The target is the MmcQ protein from Gammaproteobacteria.

Target sequence: MNTEQFFENIARQYGVSPDYPWKNTNACVFRHPNRKWFCVHMTVKNHQLGRAGDAEVDVVNVKARPETIGSLRSINGVLPAYHMNKEHWVSIVLQEIDTEILWQLVSDSHLLTA

Starting nanobody, numbered sequentially along the chain: ELQLVESGGGLVQAGGSLTVSCAASGSISSLLYMGWSRQAPGKERELVAEIDSNGNLKYADTVKGRFTISRDNAKNTLYLQMNSLKPEDTAMYYCAAERSPDVDAGGFDYWGQGTQVTVSG

All structures and effects on binding described here come from computation, not measurement.

What happens when p.Glu98Leu replaces an acidic side chain in the nanobody's CDR3 with a hydrophobic one?

The result is a large predicted loss against the starting design, which remains the reference. Glu98 forms a salt bridge with target Arg35 and rests against target Trp37. Leucine cannot pair with a charge, which may explain why the mutant has no reliably modelled position on the target.

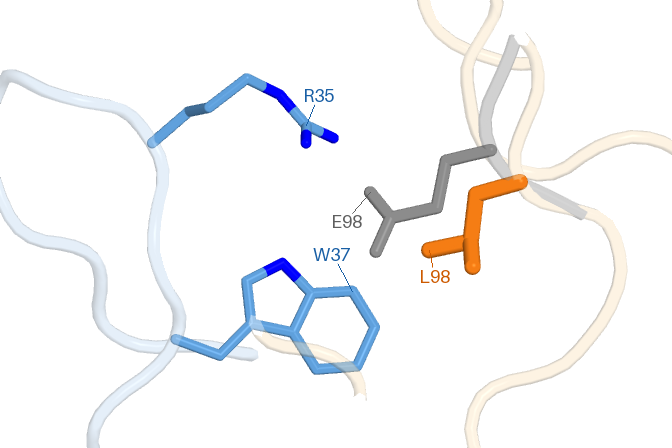
Close-up of p.Glu98Leu with target Arg35 and Trp37, showing the old side chain in gray, the new one in orange and target residues in blue. In every panel, a dashed line is a polar contact in that particular model; the description keeps to bonds found in a majority of the models.

How does the nanobody fare with both p.Ser53Gly in CDR2 and p.Asp102Thr in CDR3?

It is predicted to bind better, and this mutant becomes the reference. Ser53 hydrogen-bonds to the backbone of target Pro21 and leans on target Lys23, whereas Gly53 only grazes them. Asp102 hydrogen-bonds to target Asn85 and, through its backbone, to target Trp89, while Thr102 just brushes Trp89. These thinner contacts do not explain the gain, and neither change can be credited alone.

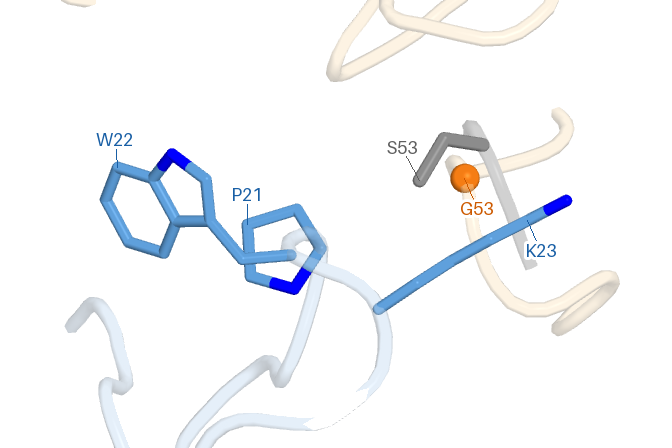
The p.Ser53Gly change beside target Pro21, Trp22 and Lys23.

What is the effect of p.Asn54Thr, an exchange of polar residues in CDR2?

The modelled interaction gets much weaker. Asn54 hydrogen-bonds to the target backbone at Tyr20 and Trp22, and with threonine no dependable complex emerges. Its shorter, branched side chain probably cannot reach the same backbone groups, so the reference keeps asparagine.

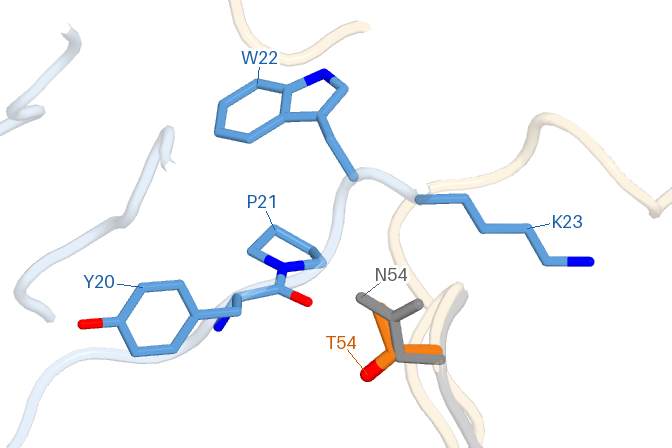
The p.Asn54Thr change, overlaid on the reference pose, with target Tyr20, Pro21, Trp22 and Lys23.

What follows when p.Gly106Tyr adds an aromatic ring to CDR3?

This mutant underperforms badly in silico and is set aside. The backbone of Gly106 hydrogen-bonds to target Arg35, but the mutant's placement is too uncertain to assign new contacts. The loop may need glycine's small size or conformational freedom to lie this close to the target.

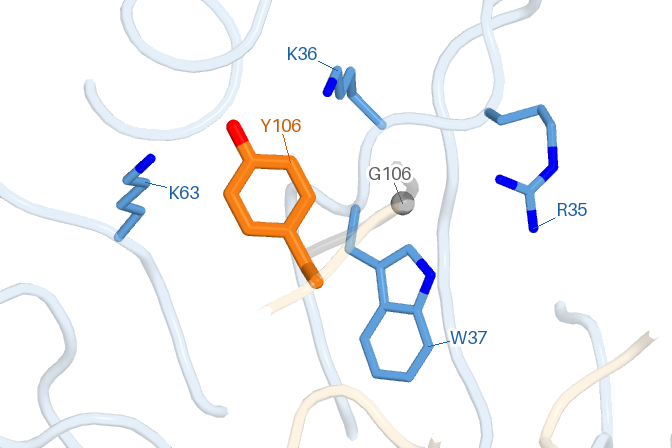
The p.Gly106Tyr change, overlaid on the reference pose, with target Arg35, Lys36, Trp37 and Lys63.

How do the CDR3 changes p.Thr102Gln and p.Ala105Pro perform together?

Their predicted effect is strongly negative, and neither is kept. Thr102 hardly meets target Trp89, while Ala105 sits against target Trp37 and shares a backbone-to-backbone hydrogen bond with it. The mutant yields no trustworthy binding geometry. Proline lacks a backbone NH and could disrupt that pairing, although the glutamine may also contribute.

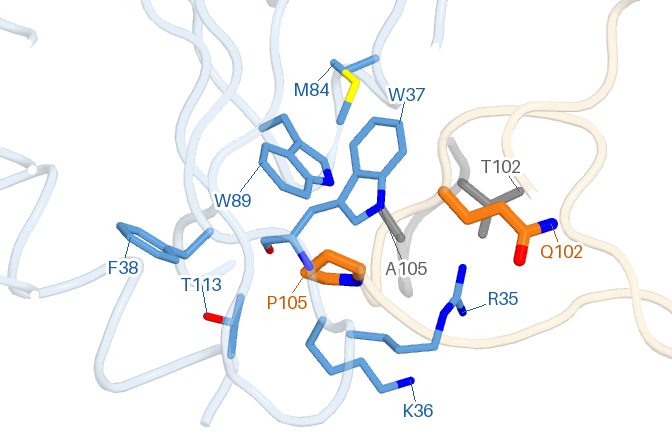
The p.Thr102Gln and p.Ala105Pro changes, overlaid on the reference pose, with target residues including Trp37, Met84 and Trp89.

What does a positive charge in CDR2, from p.Gly53Lys, do?

It brings a large predicted loss, so glycine stays. Gly53 lies in light contact with target Pro21 and Lys23, and the lysine mutant cannot be placed with confidence. Crowding, or repulsion from target Lys23, is a plausible cause.

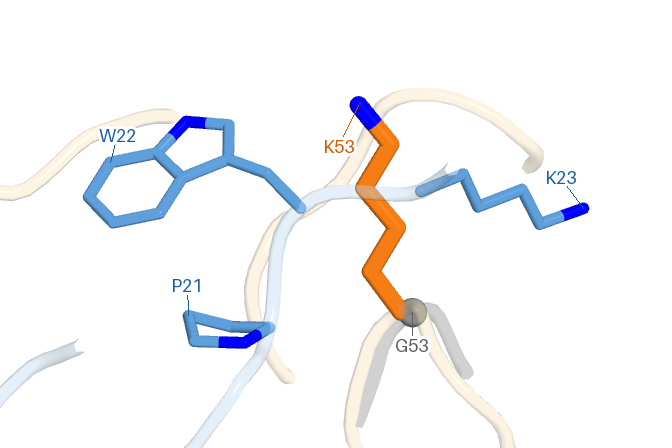
The p.Gly53Lys change, overlaid on the reference pose, with target Pro21, Trp22 and Lys23.

How does the CDR1 mutant p.Tyr33Glu compare with the reference?

It is predicted to bind far worse and is dropped. Tyr33 hydrogen-bonds to target Asp19 and nestles against target Pro21, Arg31 and Trp37. The mutant's contacts are uncertain, but glutamate would remove the ring and bring a negative charge near target Asp19, both likely penalties.

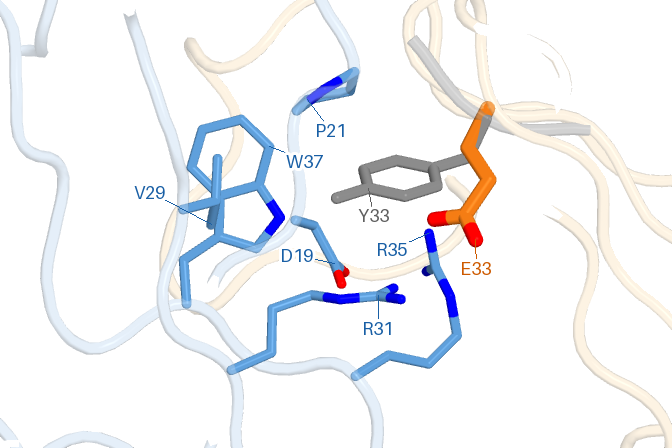
The p.Tyr33Glu change, overlaid on the reference pose, with target residues including Asp19, Pro21, Arg31 and Trp37.

What comes of turning an acid into its amide with p.Asp52Asn in CDR2?

The modelled interaction gets stronger, making this mutant the reference. Asp52 simply rests on target Pro21. Asn52 keeps that contact and adds hydrogen bonds to target Asp19 and the backbone of target Tyr20, presumably because an amide can donate hydrogen bonds where a carboxylate cannot. Nearby, binder Tyr33 now also presses against target Asp19, while binder Lys58 loses its salt bridge to that residue.

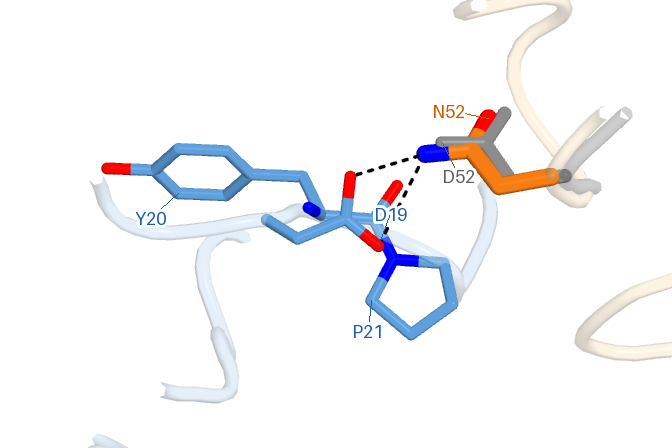
The p.Asp52Asn change with target Asp19, Tyr20 and Pro21.

What happens when p.Gly107Thr adds a small side chain to CDR3?

The mutant outperforms the reference in silico and takes its place. Gly107 only skims target Arg35, whereas Thr107 settles against target Lys36. The added contact with this target loop probably accounts for the gain.

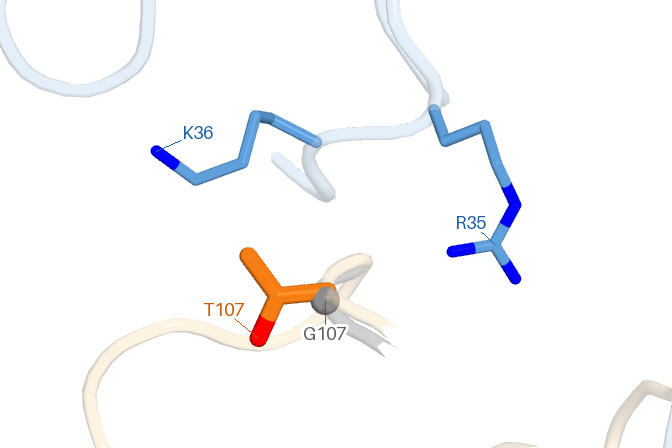
The p.Gly107Thr change beside target Arg35 and Lys36.

What is the outcome of pairing p.Gly53Gln in CDR2 with p.Glu98Asp in CDR3?

A large predicted loss leaves the reference unchanged. Gly53 by now shares a backbone hydrogen bond with target Pro21. Gln53 retains it, lies against target Lys23 and hydrogen-bonds to that residue's backbone, and binder Asn54 gains a backbone bond with target Pro21. Asp98, however, scarcely reaches target Arg35, so the salt bridge made by Glu98 disappears. The shorter acid is the likelier cause, though the pair does not isolate it.

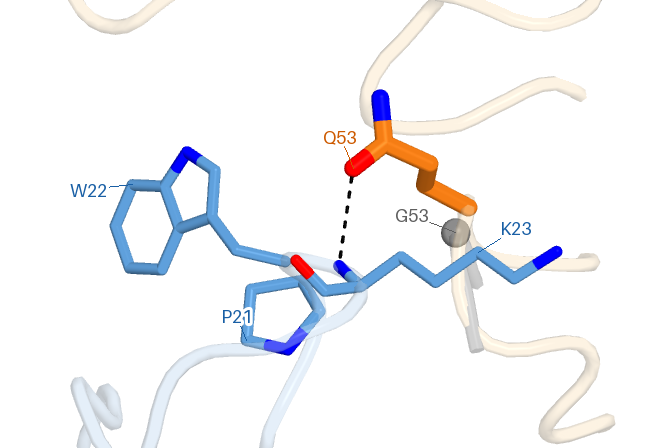
The p.Gly53Gln change with target Pro21, Trp22 and Lys23.

How does a mutant carrying p.Leu57Ile in CDR2 and p.Ala105Leu in CDR3 fare?

It is predicted to bind much worse, and both changes are discarded. Neither residue at binder position 57 makes lasting contact with the target. Leu105 preserves alanine's backbone bond and packing with target Trp37 and also reaches target Met84 and Trp89. Yet binder Pro101 loses contact with target Met84, and binder Val103 loses its backbone hydrogen bond to target Lys63. Leucine may be displacing its neighbours, although it is not tested alone.

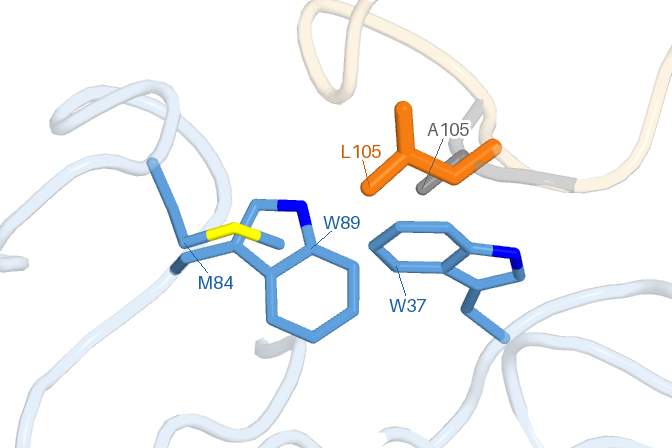
The p.Ala105Leu change among target Trp37, Met84 and Trp89.

What does the charge reversal p.Glu50Lys do in CDR2?

The modelled interaction becomes far weaker, and glutamate is retained. Glu50 forms salt bridges with target Arg31 and Arg35 and also lies against the latter. Lysine would face both arginines with a like charge, a likely reason why no convincing complex is predicted.

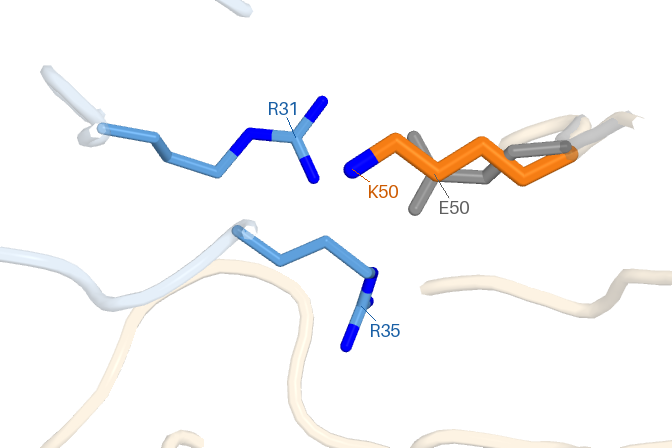
The p.Glu50Lys change, overlaid on the reference pose, with target Arg31 and Arg35.

What is the effect of enlarging a CDR3 side chain with p.Val103Tyr?

Predicted binding is essentially unchanged, so the reference keeps valine. Both residues rest against target Asn85 and His88 and hydrogen-bond through their backbone to target Lys63. Tyr103 adds a backbone bond to target Trp89 without clear benefit, suggesting that this position has room to spare but gains little from a ring.

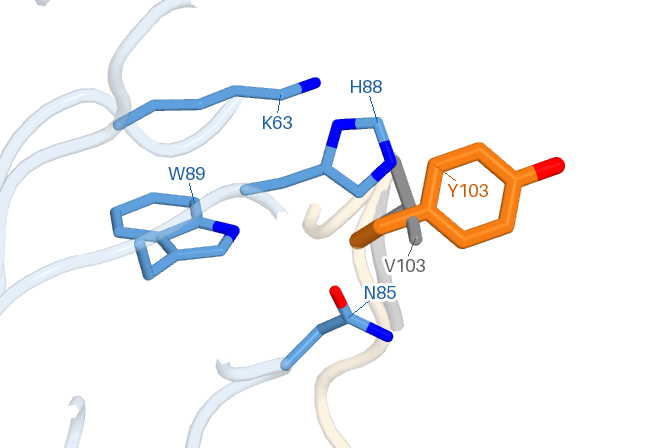
The p.Val103Tyr change with target Lys63, Asn85, His88 and Trp89.

How does the nanobody respond to p.Ala105Val in CDR3?

The predicted effect is sharply negative, and alanine stays. Val105 still touches target Trp37 and adds contact with target Trp89, but alanine's backbone hydrogen bond with Trp37 is gone. As with the proline and leucine mutants, a bulkier residue here seems to disturb how the loop's backbone meets the target.

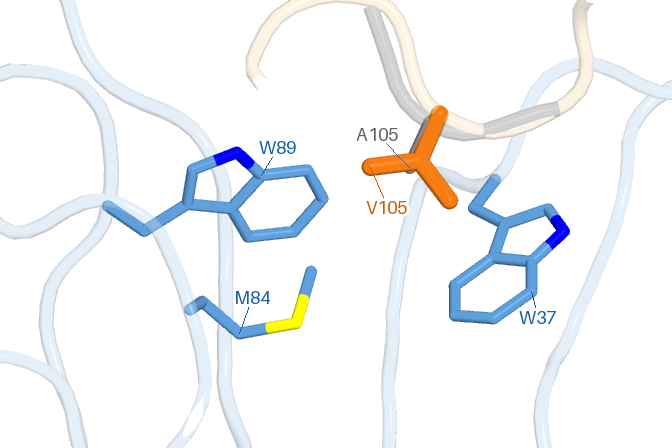
The p.Ala105Val change among target Trp37, Met84 and Trp89.

What happens when p.Glu98Leu is combined with p.Val103Ala in CDR3?

The mutant underperforms in silico and is not carried forward. Leu98 gives up the salt bridge to target Arg35 and only brushes target Trp37. Ala103 keeps valine's contacts with target Lys63, Asn85 and His88 and adds a backbone bond to target Trp89, which binder Ala105 now touches too. The missing salt bridge probably drives the loss. It is milder than with p.Glu98Leu alone, but the reference also differs, so Ala103 cannot be credited for that.

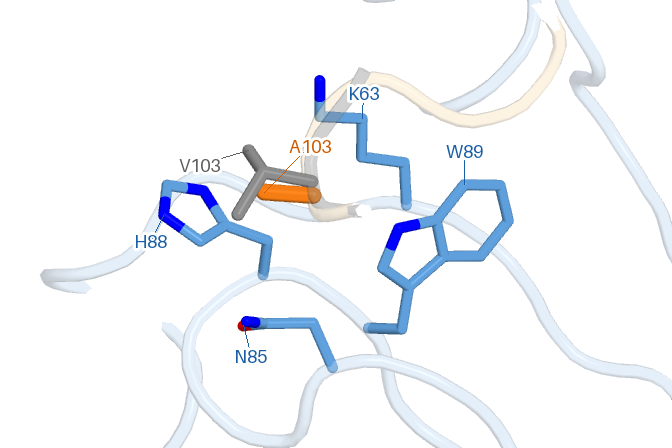
The p.Val103Ala change with target Lys63, Asn85, His88 and Trp89.

What results when p.Glu98Arg places a long, basic side chain in CDR3?

There is a large predicted loss, and the reference stands. The change removes the salt bridge from Glu98 to target Arg35, and the mutant's arrangement on the target is unresolved. Repulsion between the arginines may compound the loss of charge pairing seen with leucine and aspartate.

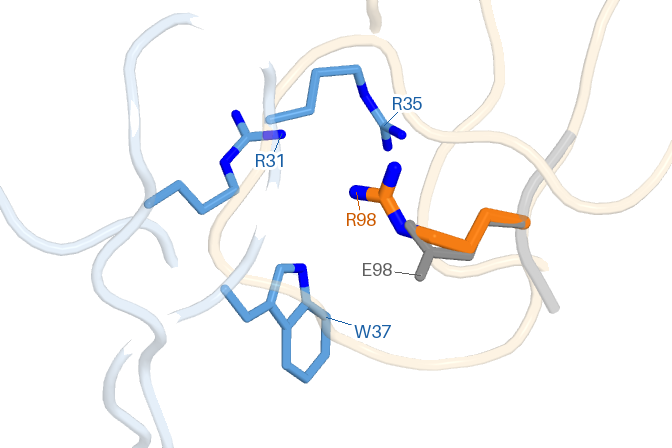
The p.Glu98Arg change, overlaid on the reference pose, with target Arg31, Arg35 and Trp37.

The best design overall carries p.Asp52Asn, p.Ser53Gly, p.Asp102Thr and p.Gly107Thr. It is predicted to bind far better than the starting nanobody, and its interface is modelled with confidence.

Final sequence: ELQLVESGGGLVQAGGSLTVSCAASGSISSLLYMGWSRQAPGKERELVAEINGNGNLKYADTVKGRFTISRDNAKNTLYLQMNSLKPEDTAMYYCAAERSPTVDAGTFDYWGQGTQVTVSG

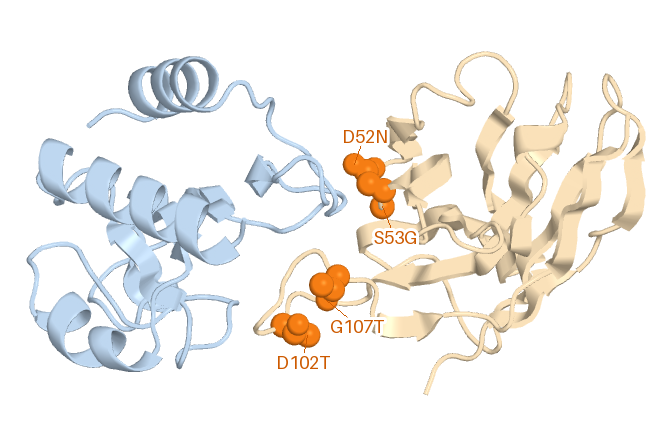
The whole final complex, with the target in pale blue, the nanobody in pale orange and side chains that differ from the start as orange spheres.

Against MmcQ, the predictions favor glutamates at binder positions 50 and 98, the first pairing with target Arg31 and Arg35 and the second with target Arg35. Along the target loop from Asp19 to Lys23, they favor neutral hydrogen-bond donors: binder Asn52, Asn54 and Tyr33, whose ring joins binder Leu32 against target Pro21 and Trp37. Binder Gly53 and Thr102 are favored over the starting residues as a pair, with their separate contributions unknown.

In CDR3, the preferred arrangement keeps Ala105 and Gly106 small, with their backbones bonded to target Trp37 and Arg35, and sets Thr107 against target Lys36. Binder position 103 is more permissive, accepting valine or tyrosine. The predictions argue against positive charge at binder positions 50, 53 and 98, an acid at 33 or 52, threonine at 54, a hydrophobic or probably a shorter residue at 98, and extra bulk at 105 or 106. Added contacts appear to be a poor trade when they cost the salt bridge from Glu98 or the backbone hydrogen bonds at binder positions 103 and 105.